# Shaping a minibinder for a bacterial DUF6892 protein

The target was a bacterial protein containing a DUF6892 domain. Its binding site was made largely of loops, with contributions from helices and a stretch of strand.

Target sequence: MKGEKIEFTDFNFKLAIIEELMYIKELIQPKFDIFEFVDSYKEREIDVEKEGYKAIPEAIEYFKELKIDKKFATEITQIYQDGGNDIYMNITPYWDGEDDSFNIEVYDDIKHFPNLKKMTLFSNDPKVYENLKLQGIDAVPL

The starting minibinder, 63 residues long: MIIEIVLEGIRVTLEKKDSGSIEVVDVEPSPDPNEISEAFLALSPGDQLRALRITRRVVRRSQ

Predicted complex (target, then binder):
Amino acid sequence: MKGEKIEFTDFNFKLAIIEELMYIKELIQPKFDIFEFVDSYKEREIDVEKEGYKAIPEAIEYFKELKIDKKFATEITQIYQDGGNDIYMNITPYWDGEDDSFNIEVYDDIKHFPNLKKMTLFSNDPKVYENLKLQGIDAVPL
Amino acid sequence: MIIEIVLEGIRVTLEKKDSGSIEVVDVEPSPDPNEISEAFLALSPGDQLRALRITRRVVRRSQ
Repeated sequence: MKGEKIEFTDFNFKLAIIEELMYIKELIQPKFDIFEFVDSYKEREIDVEKEGYKAIPEAIEYFKELKIDKKFATEITQIYQDGGNDIYMNITPYWDGEDDSFNIEVYDDIKHFPNLKKMTLFSNDPKVYENLKLQGIDAVPL
Repeated sequence: MIIEIVLEGIRVTLEKKDSGSIEVVDVEPSPDPNEISEAFLALSPGDQLRALRITRRVVRRSQ
């Protein structure tokens, strides 16, 4: 019997969760590595040196289709967005951090994570932090 | 390939794998001023950017 999966409203929120589960805690396998992926990918030649300045579509597809078991929800105690995180390195290798590509826009997904206490975010919108603090989350900008 | 960067009191040692991945292999306090190794200068501009993104993250998390 397969476990129930977390349904995300915001893809960038999902990416922040994947960072914690796949790369930090290593609870989800296999650990996706864009260089290994493109090396073995046969449907087209993905040229990281040319394409890596924008999100690589096949990496986006992989993470959109990735199902995260609800049993891992309690493992999340924080979200920490940083341009050096593995999740972003594996989608946009040469991302310079100067755009809002990975900003979380909708925070409804918090409801899935009962132990989420702290959030460090890319957002520069003061209202995001005010609203999160009202929900009892220690939210600060990076 | 081994790359060293000293940033804000932290010496970060990175390894660029043959696959293209860049990984952290050592982190230690350093009294030295901010510094980059010759190996960093030999990286492509894109890989220099990746190395710096990783290093800044390491430094931020160490605080």

The site included the target's loop segments D82 to N85 and T92 to D96, its helical residues E19, F35 and M89, and Y80 on a strand. The binder faced them mainly with its second helix, while its third strand lay near target D33.

All structures and binding outcomes here came from computed models of the complex and their scoring, not from measurements. Each variant was made from the current lead, the best design up to that point, and compared with it.

## The second helix and the target's loops

The first variant carried R53L. Binder R53, in the second helix, hydrogen-bonded to the backbone of target G83, P93 and W95 and rested against G83, M89 and W95. Predicted binding was far weaker. The binder could no longer be placed reliably, probably because leucine's side chain cannot donate hydrogen bonds to those loops.

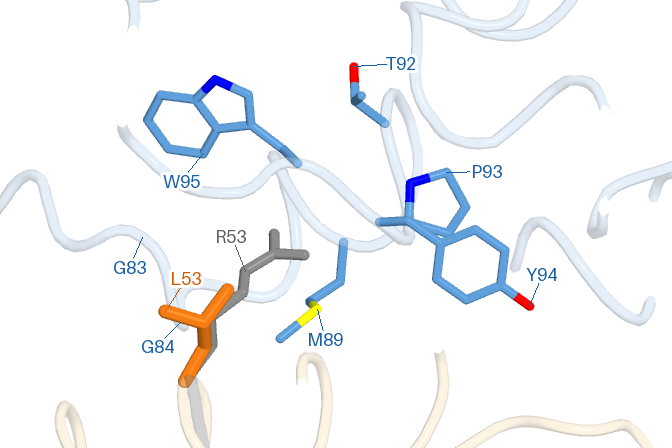
R53L laid onto the earlier pose near target G83, M89, P93 and W95, with the old side chain gray, the new one orange and target residues blue. These views use one predicted model apiece and draw its polar contacts as dashes; some don't hold up in repeat predictions, and the text doesn't count them.

Next came N34V/R57K. Binder N34, on the fourth strand, had no lasting contact with the target, while R57 formed a salt bridge with target E19, lay against D82, G84 and N85, and hydrogen-bonded to N85. The modelled interface improved, and this became the current lead. K57 kept the salt bridge and met target Y80, D82 and G84, while binder R61 gained a salt bridge to target E20 and contact with I24. Since V34 made no steady contact either, lysine is the likelier cause, though neither mutation was tested alone.

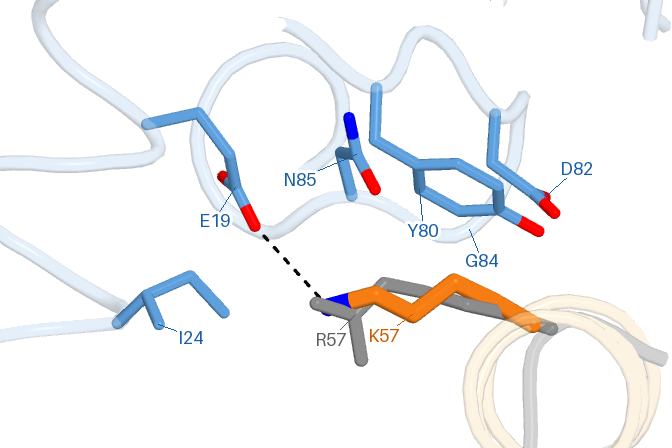
R57K among target E19, Y80, D82, G84 and N85.

K57S/R61T replaced the binder residues that paired with target E19 and E20; R61 also touched I24 and Y80. The variant was far inferior by the score. S57 hydrogen-bonded to target D82, T61 only grazed Y80, and the binder shifted. Short, neutral side chains probably could not replace the lost charge pairing.

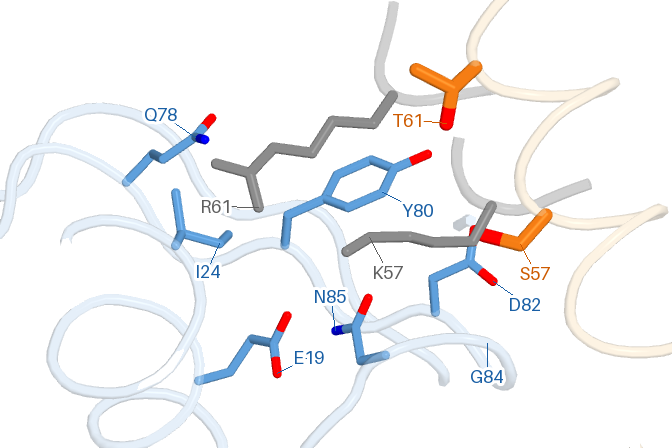
K57S/R61T with target E19, I24, Y80 and D82.

In R53M/R60V, methionine replaced the arginine bonded to the target's loop backbone, and valine replaced the one resting on target L142. The modelled interface deteriorated sharply. M53 touched target G83 and D96 without those hydrogen bonds, and V60 merely brushed Y80. Missing donors at position 53 may explain much of this, although V60 could share the blame.

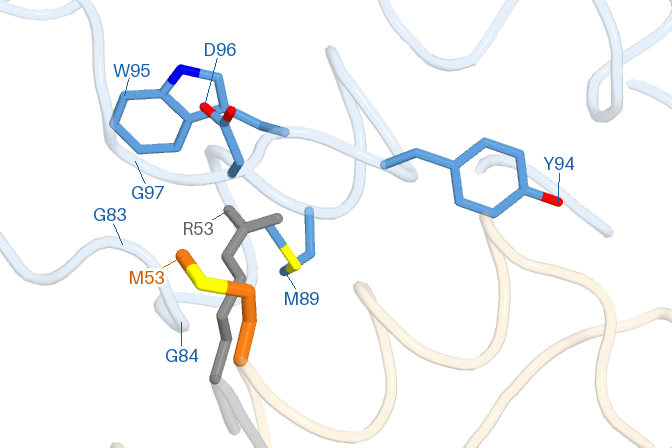
R53M beside target G83, M89, W95 and D96.

## Around the target's F35

R50L changed a binder helix residue that lay against the rings of target F35 and Y94. Predicted binding was weaker. L50 contacted target M89 and Y94 but not F35, and binder S21 lost its hydrogen bond to target D33. Leucine suits a hydrophobic patch chemically, but its short, branched shape may not have spanned this one.

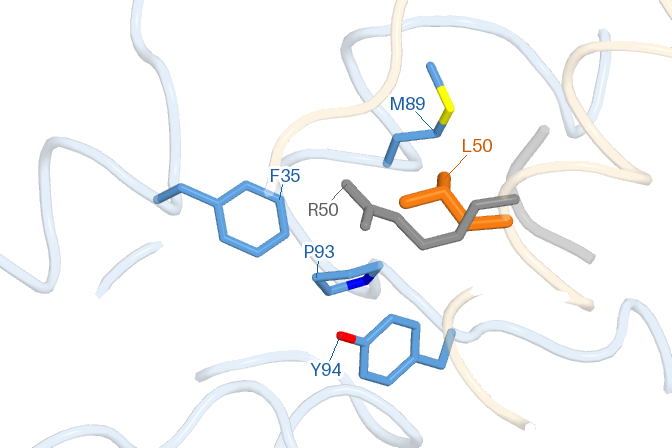
R50L with target F35, M89, P93 and Y94.

Binder S19, a loop residue that only skimmed target F35, became tryptophan in S19W. This variant was inferior by the score. W19 settled against target E36, an acidic neighbour that probably offered little to a large aromatic ring.

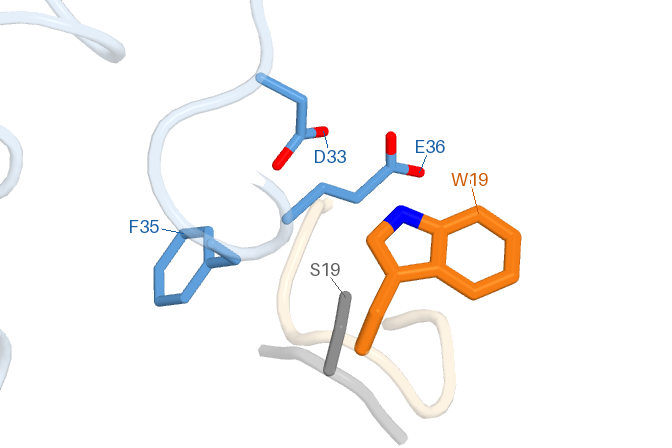
S19W near target D33, F35 and E36.

On the binder's third strand, S21A replaced the serine that hydrogen-bonded to target D33. The modelled interface deteriorated. A21 hardly reached target F35, and binder R61 lost its contacts with target E20 and I24. The hydroxyl may have helped steady this particular lead's pose.

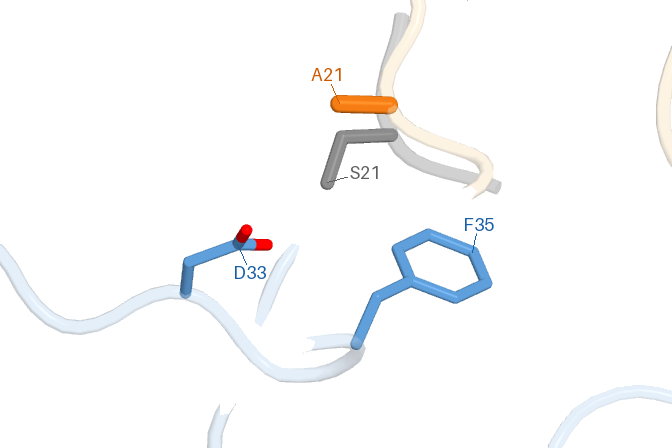
S21A beside target D33 and F35.

## The helix end near the target's Y80

R60S/R61Y altered binder R60, which leaned on target L142, and R61, which paired with target E20, touched I24 and Y80, and made a backbone hydrogen bond with Y80. Predicted binding weakened. S60 made only glancing contact with target Y80 and D82, while Y61 kept I24 and Y80 and hydrogen-bonded to Q78. That bond apparently did not make up for the lost salt bridge and L142 contact.

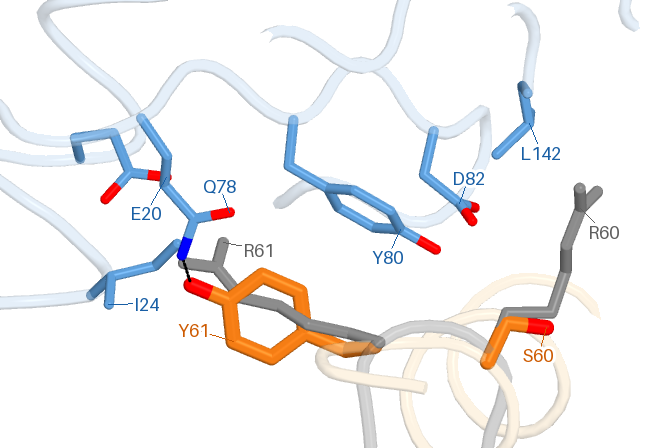
R60S/R61Y with target E20, I24, Q78, Y80, D82 and L142.

K57R/R60K swapped the binder's basic residues facing target E19 and L142. By the score, the result was far inferior. R57 kept the E19 salt bridge and hydrogen-bonded to target N85, and K60 still touched L142, but binder R61 lost target E20 and I24. With charge unchanged, side-chain shape probably mattered, though the contacts hardly explain so large a drop.

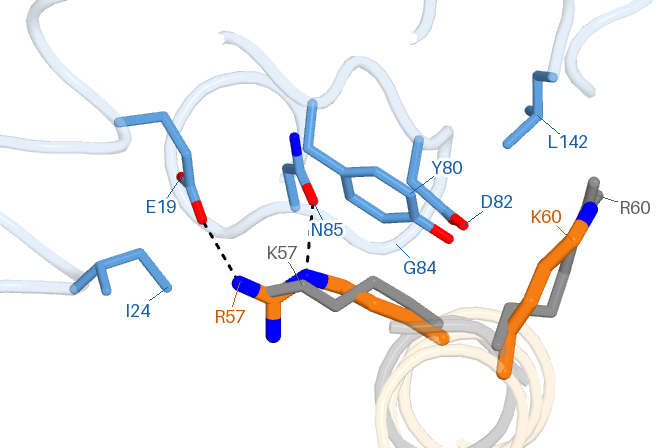
K57R/R60K among target E19, D82, N85 and L142.

S21T/R61N combined a mutation at the serine bonded to target D33 with one at the arginine contacting target E20, I24 and Y80. Predicted binding was essentially unchanged, and the current lead stayed. T21 preserved the D33 bond, while N61 hydrogen-bonded to Y80 but gave up E20 and I24. Extra packing by binder R50 and R53 may have offset the losses.

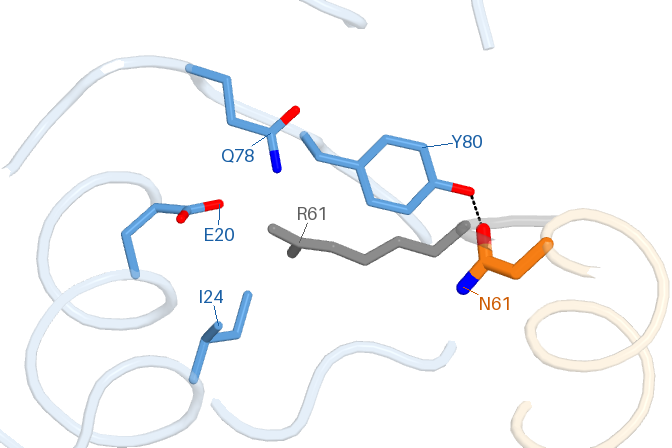
R61N with target E20, I24, Q78 and Y80.

## Along the face of the second helix

R50M put methionine in place of the binder arginine lying against target F35 and Y94. Predicted binding was stronger, and the variant became the current lead. M50 kept both rings and added target M89 and P93. Nearby, binder G46 gained a backbone hydrogen bond to target Y53 and binder L49 met target Y94, while binder S21 traded its D33 bond for contact with target F35. Flexible, unbranched methionine seemed to cover the hydrophobic patch as leucine had not.

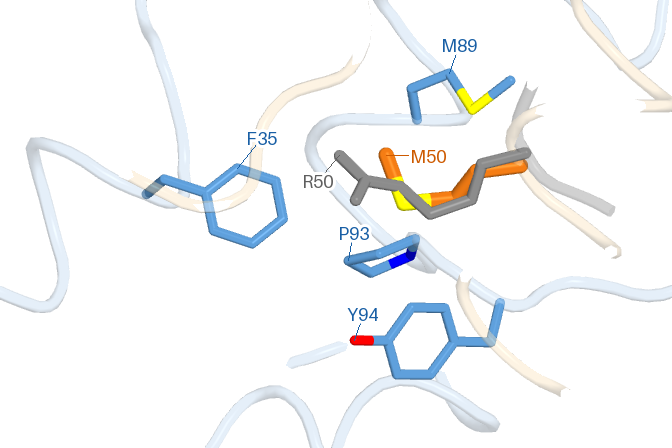
R50M with target F35, M89, P93 and Y94.

R61N was then tried alone, in a lead where binder R61 simply rested against target Y80. The modelled interface deteriorated. N61 scarcely reached the ring, suggesting that length was useful here. The earlier neutral result had included S21T and preceded R50M, and either difference could have mattered.

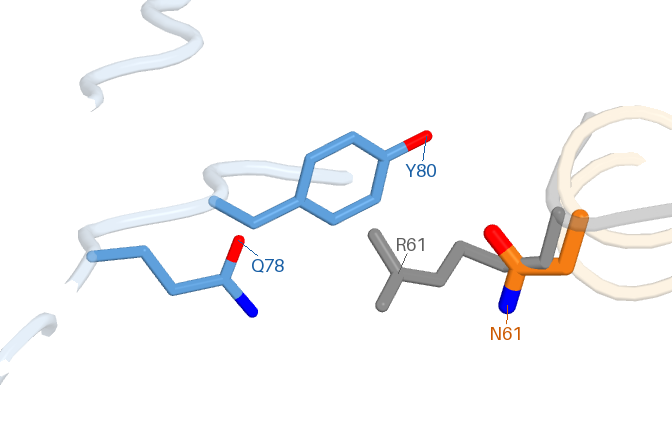
R61N beside target Q78 and Y80.

With K57H, histidine replaced the binder lysine that paired with target E19, lay along D82, G84 and N85, and hydrogen-bonded to N85. Predicted binding became much weaker. H57 touched target Y80, D82 and G84 and hydrogen-bonded to D82, but the salt bridge was gone. As with serine, a bond to D82 seemed a poor substitute for a positive charge reaching E19.

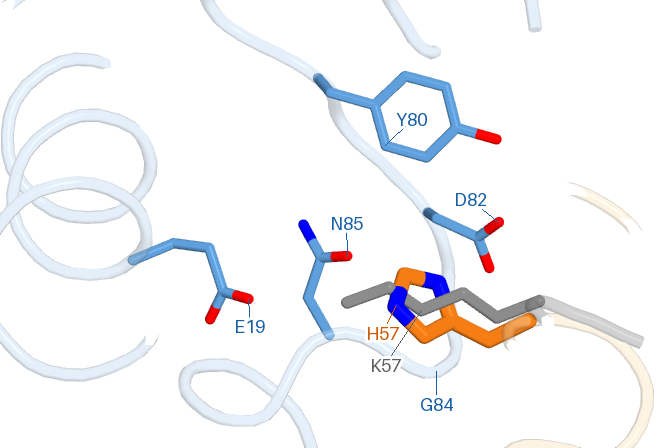
K57H among target E19, Y80, D82, G84 and N85.

Near the start of the binder's second helix, D47P replaced an aspartate that just brushed target Y94. The variant was superior by the score and became the current lead. P47 sat against Y94. Proline often packs well on aromatic rings and is tolerated in a helix's first turn; removing a negative charge near an acidic site may also have helped.

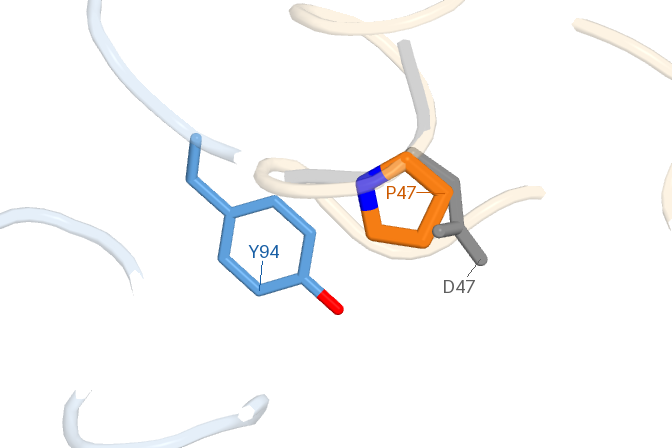
D47P beside target Y94.

## The third strand and the middle of the helix

G20Y added a ring to the binder's third strand, where glycine had made only faint contact with target F35. The modelled interface deteriorated. Y20 lay against F35, but binder S21 lost its own contact with that ring, so the tyrosine may have merely displaced its neighbour.

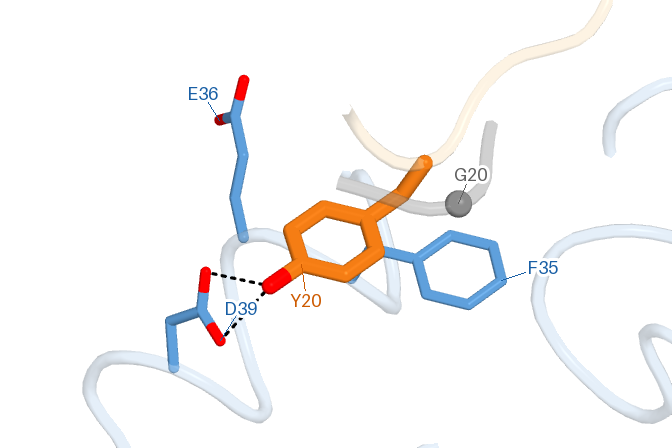
G20Y near target F35, E36 and D39.

S21T/R53L changed binder S21, then touching target F35, and R53, then bonded to the backbone of target G83, T92, P93 and W95. Predicted binding was weaker. T21 hydrogen-bonded to target D33, L53 touched G83 and D96, and binder M50 lost target P93. The missing backbone bonds were the likeliest cause, given the earlier result for R53L alone.

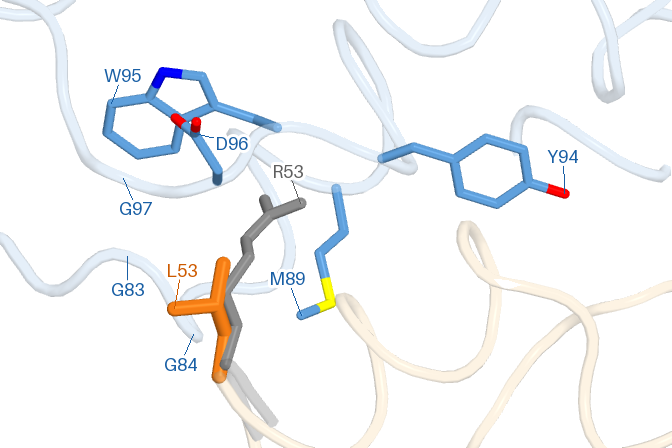
R53L with target G83, M89, W95 and D96.

R53Y/I54F placed aromatic rings at the same binder arginine and at neighbouring I54, which contacted target M89. This variant was far inferior by the score, and no dependable pose emerged. Lost hydrogen bonds, crowding by the rings, or both could have been responsible.

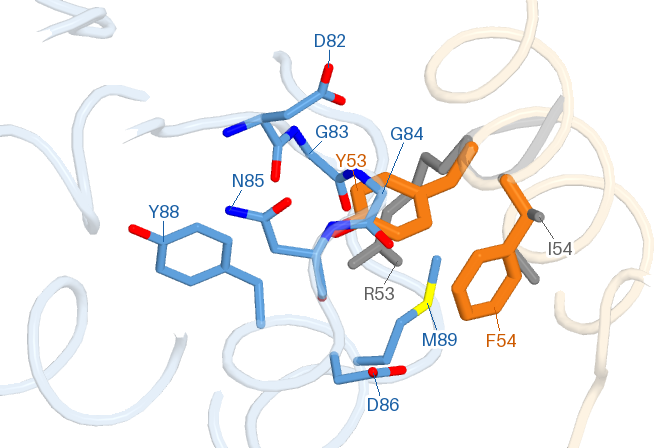
R53Y/I54F laid onto the earlier pose near target G83, G84, Y88 and M89.

R53G removed the binder side chain that bonded to the target's loops and lay against G83, M89 and W95. The modelled interface deteriorated greatly. G53 made only marginal contact with target D82, G84 and M89. Glycine gave up both the hydrogen bonds and the packing, and may also have loosened the helix.

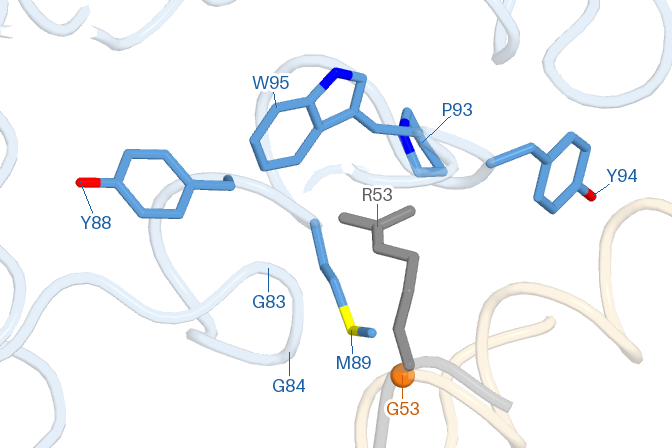
R53G among target G83, G84, M89, P93 and W95.

## The whole interface

The best design carried N34V/D47P/R50M/R57K. Its predicted binding was far stronger than that of the starting design, and its interface was modelled with confidence.

Final sequence: MIIEIVLEGIRVTLEKKDSGSIEVVDVEPSPDPVEISEAFLALSPGPQLMALRITRKVVRRSQ

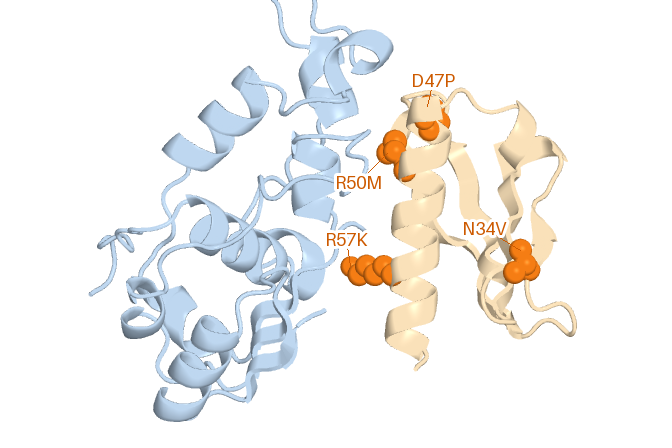
The final complex, with the target pale blue, the binder pale orange and side chains that differ from the start as orange spheres.

Against this target, the predictions favor a helix with a nonpolar beginning and a basic middle and end. At its centre they favor arginine at binder position 53, hydrogen-bonding to the backbone of target G83, T92, P93 and W95; every variant that replaced it fell behind. Position 57 did best with a long, positive side chain reaching target E19. Lysine appeared preferable to arginine, although that exchange always accompanied another mutation.

For the target's hydrophobic patch of F35, M89, P93 and Y94, the models favor methionine at binder position 50 and proline at 47, with binder L49 and I54 packing alongside. At the other end, they lean toward keeping binder R60 against target D82 and L142, and binder R61 against target Y80, though the evidence there depended on context and paired mutations.

The predictions argue against short or neutral residues at binder position 57, leucine at 50, alanine at 21, and bulky aromatics at 19 or 20. A new contact seldom made up for losing the loop backbone bonds or a well-placed salt bridge.